User: The target is a cytochrome c domain-containing protein from unclassified Chloroflexota, possibly just one domain of it.

Target sequence: MMRPGFLACAALVMVMAACQEPPATEPVARGRQVFRQQGCAECHRIDGSGGTLGPDLSHIATVAAGRRAGASPEEYIRESLDSPGAYVVPGYNDVMPRGLTRRLSAFEVDSLVRYLMTHR

Starting minibinder sequence: GPLSASELRSQIEMTEEMIERMEENIRDVEAKLKKAKSKSKEKKELEAQLAKMYAQLEELYQMLERLEEALA

The predicted pose of the binder on its target:
């Protein structure tokens, strides 16, 4: 009765489990996860990859200093996440979604800001 | 890793908002184009801008299609 052995062997090979990535506890690493999970790279280049619908973020911590009078780079980044229409970079369209910070925890927002602040 | 169903639905909703905003921006440029003088520099610049905006709108629809396929 050799027929049952063929079925067991065939079933063993083909399962690829889709697993969710565990949340990082280190803020910069968590911010990188949030950036990917929220789809930011679909519209923003960062470190040479990503879409071009929004501004390049590769040097955002440096270039942000001149965009809003009286705002630090961190304050500018936080404003852009919370109220993206408050300042639209010349040459870009006002299309970034609203409500991102309401969908994230305070730790996730702070982590995303910290991740972006590593990009000088 | 791959996105969860809830993350995919969230990105679909955000992409639909981006499409709506781009369509509004396109209508604004089209209105300016109708007022521009024939063969003017302004008209040529608005036409070039509009061509870029339509290409970007197509990118958004392709993004939406990919997200919807991943959810299905």
């Amino acid at each position: 009765m050799m027929r049952p052995g063929f079925l067991a062997c065939a079933a063993l090979v083909m399962v690829m489990a889709a697993c969710q990535e565990p949340p990082a506890t280190e803020p910069v690493a968590r911010g990188r996860q949030v950036f990917r999970q929220q789809g930011c790279a679909e519209c923003h280049r960062i470190d040479g990859s990503g879409g071009t619908l929004g501004p390049d973020l590769s040097h955002i911590a440096t270039v942000a200093a001149g965009r809003r009078a009286g705002a630090s780079p961190e304050e500018y980044i936080r404003e852009s996440l919370d109220s993206p229409g408050a300042y639209v970079v010349p040459g870009y369209n006002d299309v970034m979604p609203r409500g991102l910070t309401r969908r994230l925890s305070a730790f996730e927002v702070d982590s995303l800001v910290r991740y972006l602040m590593t990009h000088r | 890793g791959p996105l969860s169903a809830s993350e995919l639905r969230s990105q679909i909703e955000m992409t639909e908002e981006m499409i709506e905003r781009m369509e509004e921006n396109i209508r604004d440029v089209e209105a300016k184009l109708k007022k521009a003088k024939s063969k003017s520099k302004e008209k040529k610049e608005l036409e070039a801008q509009l061509a870029k905006m339509y290409a970007q709108l197509e990118e958004l629809y392709q993004m939406l299609e990919r997200l919807e396929e991943a959810l299905a």

Reply: Every structure and binding outcome here comes from a computed prediction of the interface, not from measurement.

User: The first step is M53N in the binder's second helix, where methionine only grazes the target's N93. Is my colleague right that it binds more poorly?

Reply: No, it is predicted to bind more strongly, and M53N is kept. The new amide hydrogen-bonds to target N93, probably a better use of this polar neighbor. Binder K52 also gains a hydrogen bond to the target's G91 backbone, and binder E59 meets target L53.

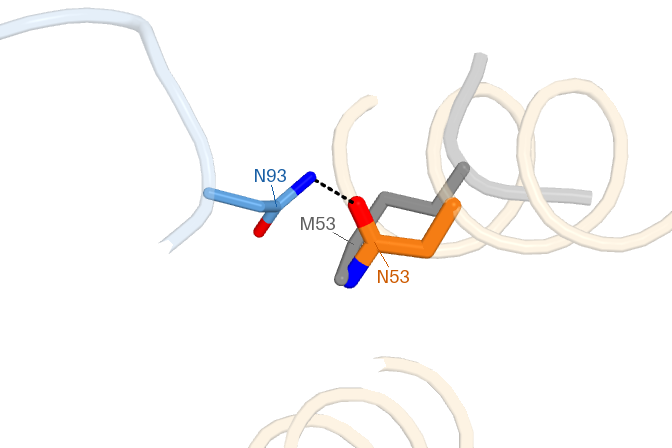
M53N beside target N93, with the old side chain gray, the new one orange and target residues blue. Each close-up shows one of several predicted models, with close polar atoms joined by dashes; some don't hold up in repeat predictions, and the text doesn't count them.

User: Next come R21K and M22I in the first helix. R21 lies against target V95 and the like-charged R98, and M22 against target N93 and V95. Tighter or looser than the best design so far?

Reply: Far looser in the prediction, so both are dropped. No reliable bound arrangement emerges, leaving no contacts to explain the loss. Shorter side chains may fit this target loop poorly.

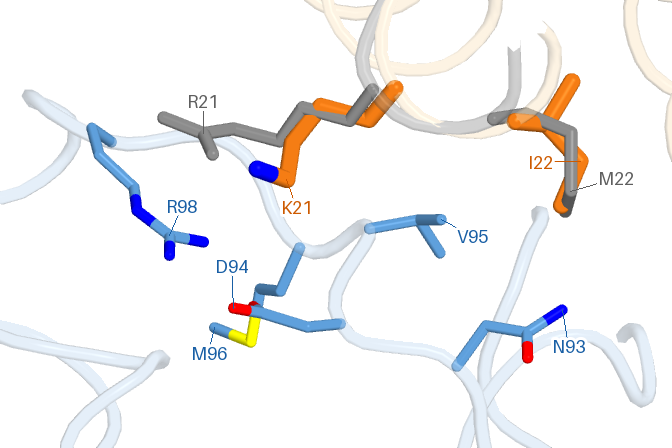
R21K and M22I near target N93, V95 and R98.

User: Binder N25 hydrogen-bonds to target N93, and L60 rests against target L53. Would you expect N25V with L60M to help?

Reply: Yes, the pair is predicted to help and is carried forward. V25 sits against target N93, while M60 touches both target L53 and V95. The added nonpolar contact may outweigh the hydrogen bonds lost from binder positions 25, 52 and 53, though neither substitution can be credited alone.

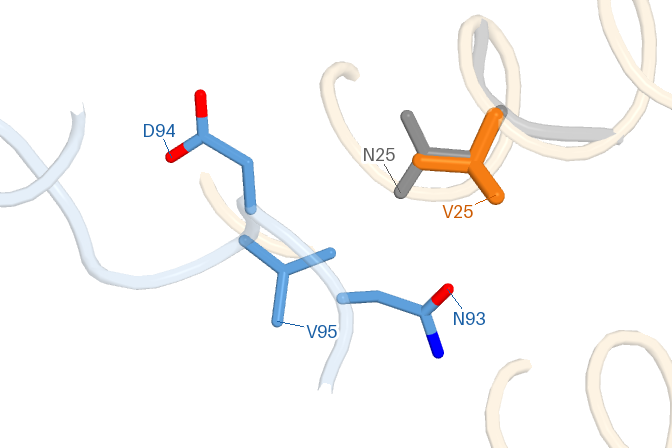
N25V near target N93, D94 and V95.

User: Binder Q11 hydrogen-bonds to the target's Q37 backbone and touches Q38 and G39. My colleague thinks Q11W weakens binding. Is that so?

Reply: Yes, the prediction agrees, and Q11 stays. Tryptophan keeps the backbone bond and spreads over target Q37 and E42. But binder G1 and E7 lose hydrogen bonds to target R36 and Q37, and binder R66 loses its salt bridge to target E42. The bulky ring probably displaces its neighbors.

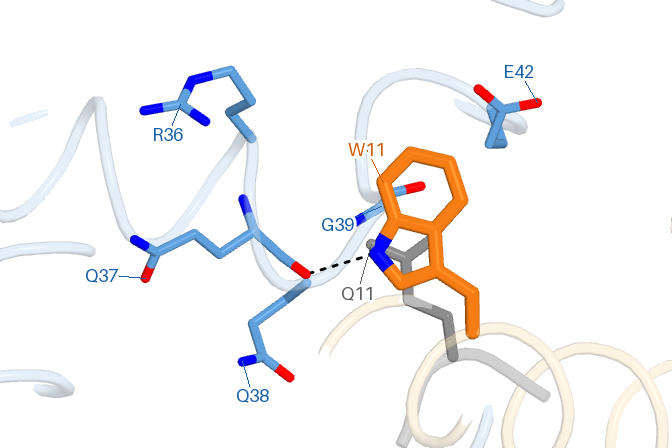
Q11W near target Q37, Q38, G39 and E42.

User: Binder E17 touches target P97 and hydrogen-bonds to the R98 backbone, while E59 touches target L53. Is E17Y with E59Y tighter or looser?

Reply: Looser, as modelled, so neither is kept. Y17 lies against target P97 and R98 without the backbone bond. Y59 keeps target L53 and bonds to the E42 backbone, and binder R21 trades target R98 for a salt bridge and backbone bond with D94. These gains may not repay the lost hold on R98.

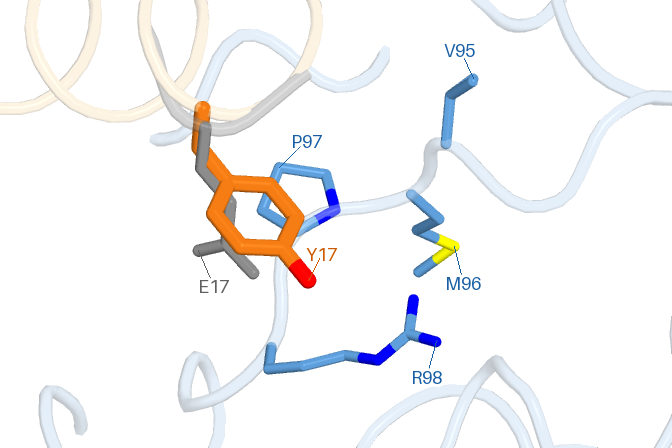
E17Y near target P97 and R98.

User: Would R21A with R66H help? R21 touches target V95 and R98, and R66 forms a salt bridge with target E42.

Reply: No, the pair is expected to hinder engagement, and both arginines stay. A21 touches only target V95, and H66 makes no lasting contact, although binder Q11 gains a bond to the target's R36 backbone. Losing the bridge and arginine's reach probably costs more than removing any repulsion saves.

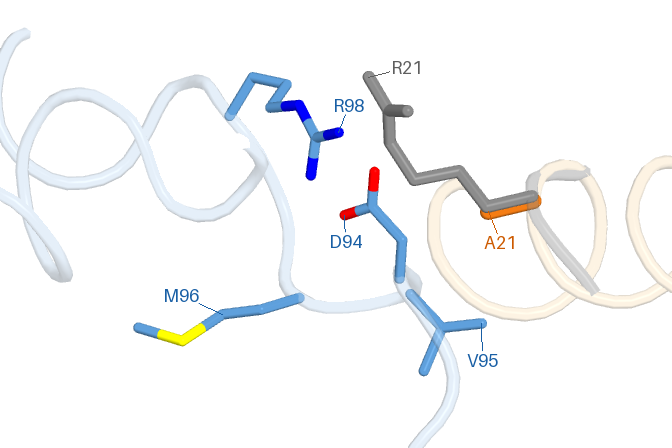
R21A near target V95 and R98.

User: Binder S10 only brushes target Q38 and R103, and M22 lies against target N93 and V95. Does S10N with M22Q bind more poorly, as my colleague suspects?

Reply: No, predicted binding is stronger, and both join the best design so far. N10 hydrogen-bonds to target Q38 and R103, while Q22 bonds to N93 and still touches V95. Binder N53 regains its bond to target N93, M14 meets target Q38, and M18 shifts from target P97 to V95. Amides seem to suit these polar partners, though their separate contributions are unknown.

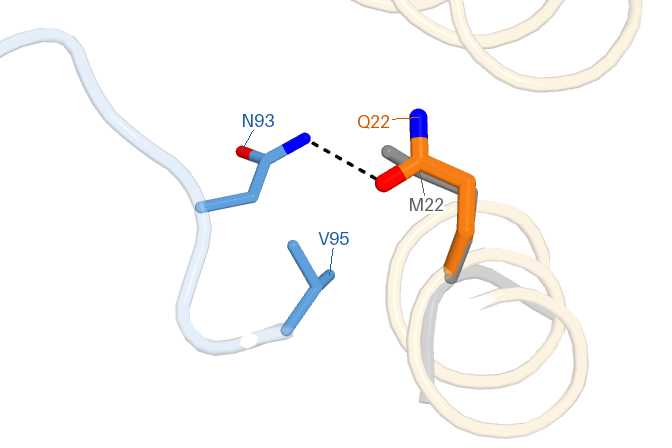
M22Q beside target N93 and V95.

User: Now Q11W comes with S40G. Q11 bonds to the target's R36 and Q37 backbone and touches Q38 and G39; binder S40, in a loop, has no regular partner. Tighter or looser?

Reply: Predicted looser, so both are discarded. W11 again spreads to target E42 and keeps the Q37 bond, but lacks the one to R36. G40 stays off the target. Tryptophan is the likelier cause, since it also hurts alone.

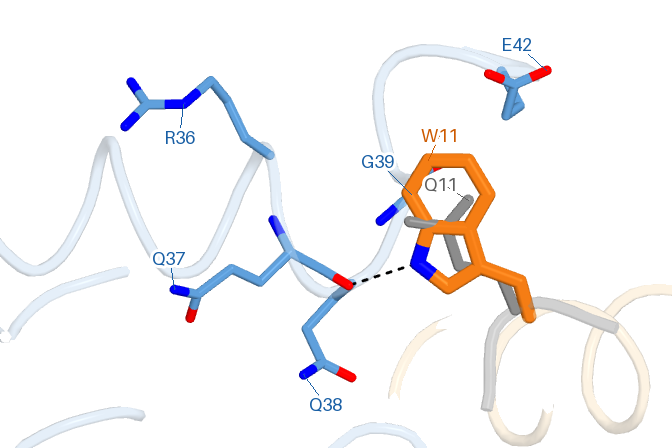
Q11W near target R36, Q37 and E42.

User: Would Q11W help alongside Q56E? Q11 has those same contacts, and binder Q56 touches target L53 and hydrogen-bonds to N93.

Reply: No, predicted engagement falls sharply, and neither is kept. W11 behaves as before, E56 keeps target L53 but loses the N93 bond, and binder M18 slips from target V95 to P97. The steeper drop suggests Q56E adds harm, perhaps because glutamate cannot donate a hydrogen bond as glutamine can.

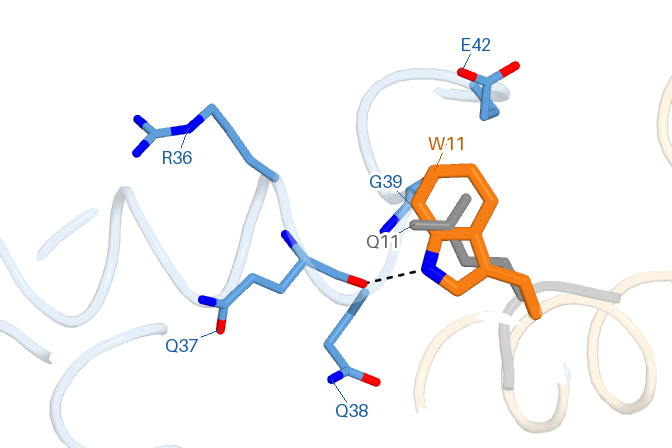
Q11W near target Q37, Q38 and G39.

User: My colleague expects poorer binding from Q56E with M60K. Q56 contacts target L53 and N93, and M60 contacts target L53 and V95. Do you agree?

Reply: Yes, predicted binding is far poorer, and both are rejected. The complex is too uncertain to read contacts from. Placing charges against the nonpolar target L53 and V95 is a plausible cause.

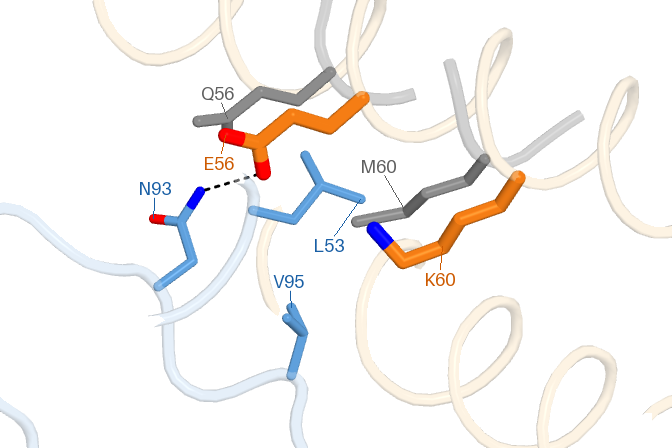
Q56E and M60K near target L53, N93 and V95.

User: Binder E17 holds target P97 and the R98 backbone, while Q22 bonds to target N93 and touches V95. Is E17D with Q22N tighter or looser?

Reply: Much looser by prediction, so the originals stay. No dependable binding geometry appears, so contacts offer no explanation. Each substitution preserves the chemical group but shortens the side chain by a carbon, which suggests reach matters at one or both positions.

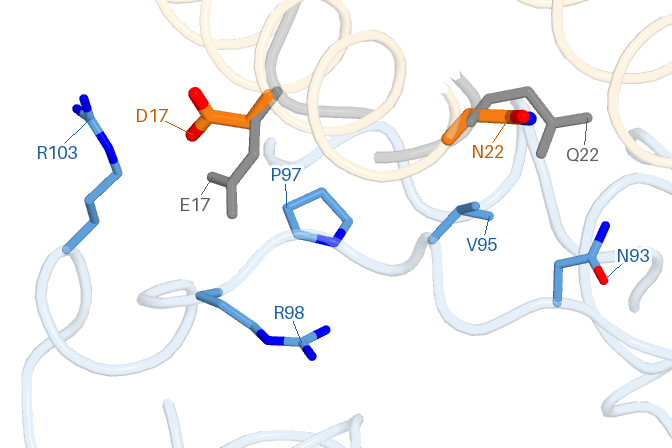
Q22N and E17D near target N93, V95, P97 and R98.

User: Would you expect N10Y with M18I to help? N10 hydrogen-bonds to target Q38 and R103, and M18 touches target C43 and V95.

Reply: No, modelled engagement weakens, and both are dropped. Y10 bonds to target Q38 and the L100 backbone, but merely leans on R103. I18 exchanges target C43 for P97, and binder Q22 loses target V95. The missing R103 bond or a poorer fit of branched isoleucine could be responsible.

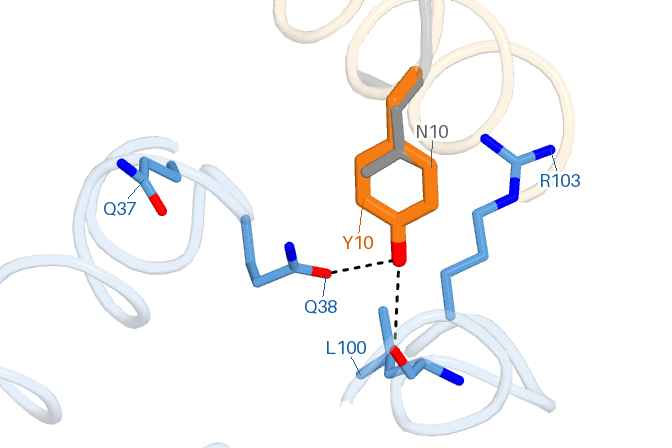
N10Y near target Q38, L100 and R103.

User: Binder K52 just skims target G91, and binder N53 bonds to target N93. Is my colleague right that K52A with N53I binds more poorly?

Reply: Yes, according to the prediction, so neither is adopted. A52 leaves the target, and I53 only grazes target N93. Binder Q22 also loses its N93 bond, and M14 loses target Q38. As with the original methionine, a nonpolar side chain at 53 seems a poor partner for N93.

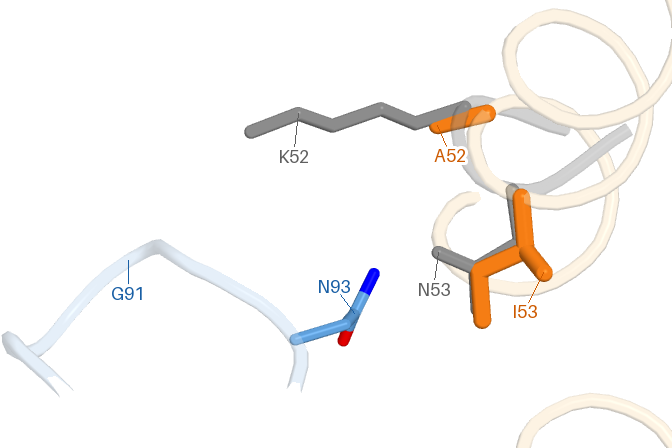
N53I and K52A near target G91 and N93.

User: Is Q11L with K52E tighter or looser? Q11 bonds to the target's R36 and Q37 backbone, and K52 lightly touches target G91.

Reply: The computed binding is looser, and both are set aside. L11 touches target Q38 and G39, but its side chain cannot hydrogen-bond, and E52 has no stable contact. Binder N10 loses its bond to target Q38, M14 loses Q38 too, and Q22 loses target V95. Glutamine's backbone bonds may help seat the whole helix.

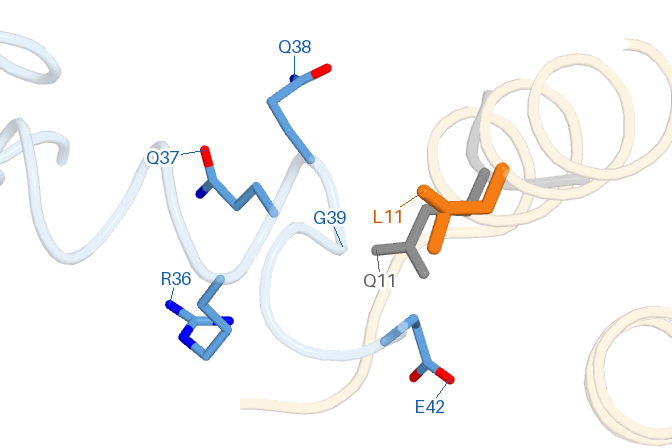
Q11L near target R36, Q37, Q38 and G39.

User: Binder L3, in the opening loop, brushes target R36 and Q37, and M63 rests against target E42. Would L3I with M63L help?

Reply: No, predicted engagement is about the same, so the best design so far stands. I3 sits more firmly against target R36 and Q37, and L63 keeps E42. Both positions seem to tolerate a similar nonpolar side chain.

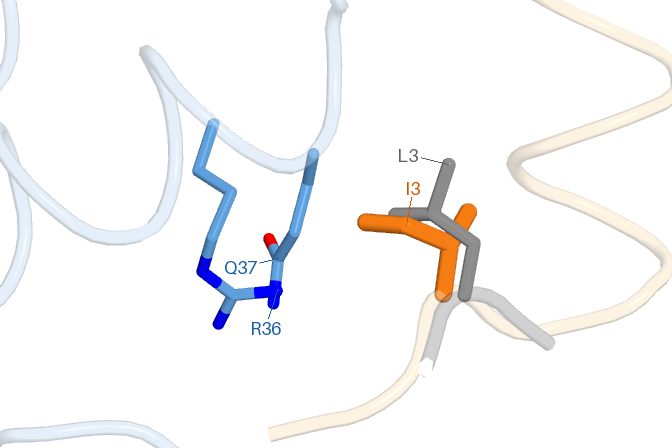
L3I beside target R36 and Q37.

User: Q11P and E17K replace the residues that bond to the target backbone at R36 and Q37, and at R98, respectively. Is binding poorer, as my colleague believes?

Reply: Yes, far poorer in the model, and neither is kept. Those bonds vanish: P11 touches target Q37 and G39, while K17 touches P97 and sits near the like-charged R103. Binder N10 loses its bond to target Q38 and R66 its salt bridge, although L3 meets target R36 and R21 pairs with target D94. Helix distortion by proline and charge repulsion probably contribute.

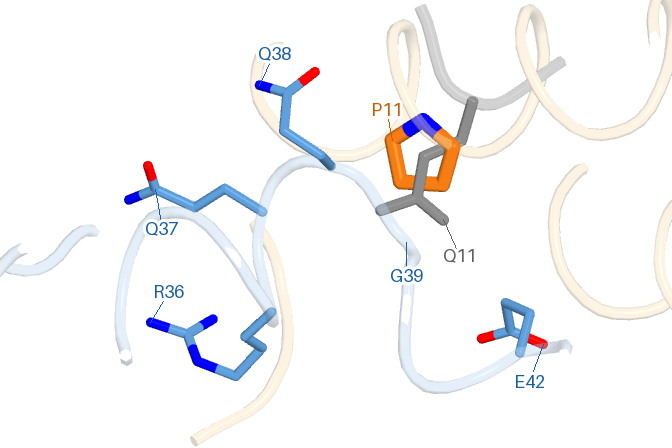
Q11P near target R36, Q37 and G39.

User: Binder N53 bonds to target N93, and R66 pairs with target E42. Is N53G with R66E tighter or looser?

Reply: Looser, the prediction says, so both are discarded. Neither new residue holds the target, and binder M14 loses target Q38. Glycine lacks the amide and may loosen the helix, while glutamate has the same charge as target E42; either could explain the decline.

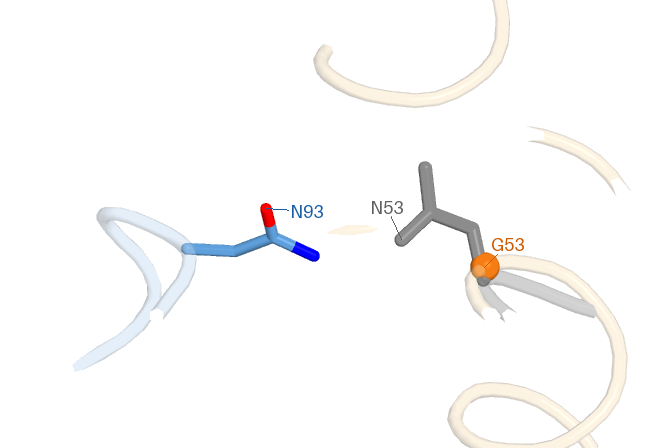
N53G near target N93.

User: Binder E16 has no consistent contact with the target. Would you expect E16K to help?

Reply: No, engagement seems unaffected in the prediction, and E16 stays. K16 also stays clear of the target, which is probably why reversing the charge matters so little.

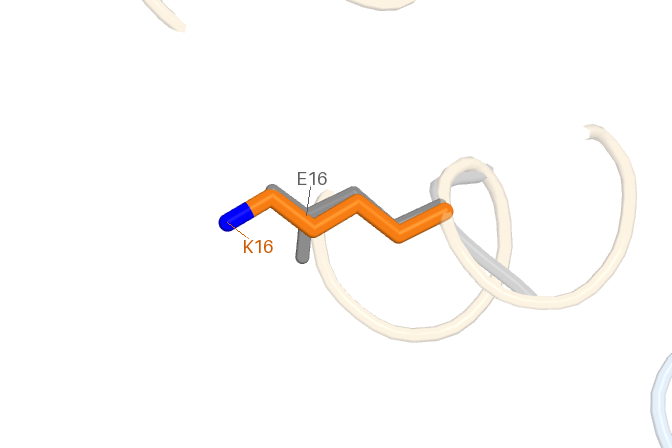
E16K, with no target residue close enough to be drawn.

User: Binder E17 holds target P97 and the R98 backbone, and R21 lies against target V95 and R98. My colleague thinks E17N with R21E binds more poorly. Is that true?

Reply: Yes, it is predicted to bind far more poorly, and both are dropped. N17 loses hold of the target, E21 touches only target V95, and binder Q22 loses V95. Although E21 might be expected to attract target R98, no salt bridge forms. Losing the contacts with P97 and R98 is the likely cost.

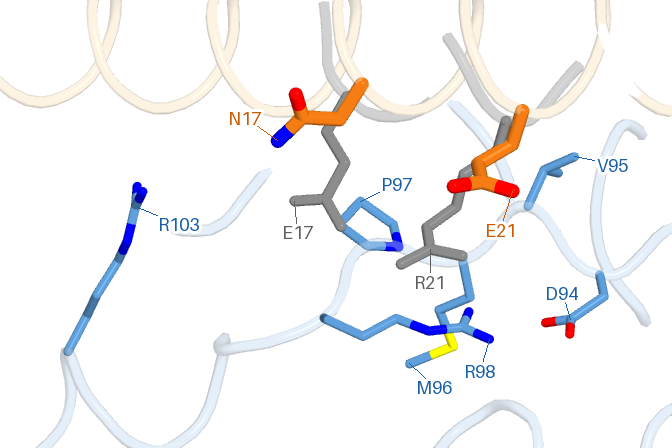
R21E and E17N near target V95, P97 and R98.

User: Which design is best overall?

Reply: The one from the seventh step, carrying S10N, M22Q, N25V, M53N and L60M. It is predicted to bind far better than the start, with a confidently modelled interface.

Final sequence: GPLSASELRNQIEMTEEMIERQEEVIRDVEAKLKKAKSKSKEKKELEAQLAKNYAQLEEMYQMLERLEEALA

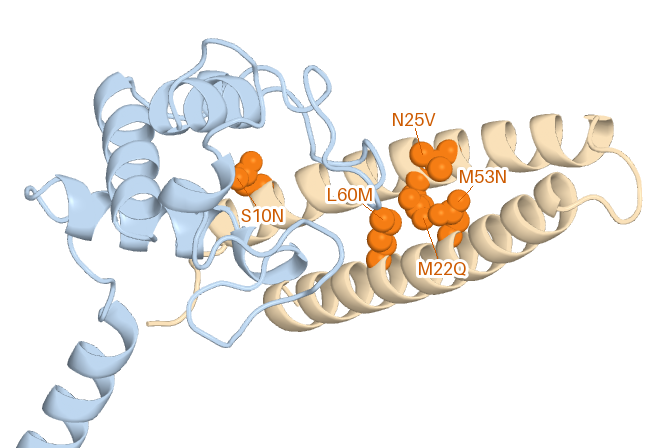
The whole final complex, with the target pale blue, the binder pale orange and side chains that differ from the start as orange spheres.

User: What does this target want from a binder?

Reply: The predictions favor hydrogen-bonding amides around a nonpolar patch. Binder Q22, N53 and Q56 surround target N93, N10 bonds to target Q38 and R103, and Q11 holds the target's R36 and Q37 backbone. Methionines at binder positions 14, 18 and 60 cover target P97, C43, V95 and L53, while V25 rests against target N93. Long charged side chains complete the interface: E17 reaches the target's R98 backbone, R21 lies along target V95 and R98, and R66 pairs with target E42. Binder positions 3, 16 and 63 appear more forgiving.

The predictions disfavor tryptophan, leucine or proline at binder position 11, shorter side chains at 17 and 21, nonpolar residues or glycine at 53, charges at 56 and 60, and giving up the salt bridge at 66. Most of these preferences come from paired substitutions, so individual contributions remain inferences.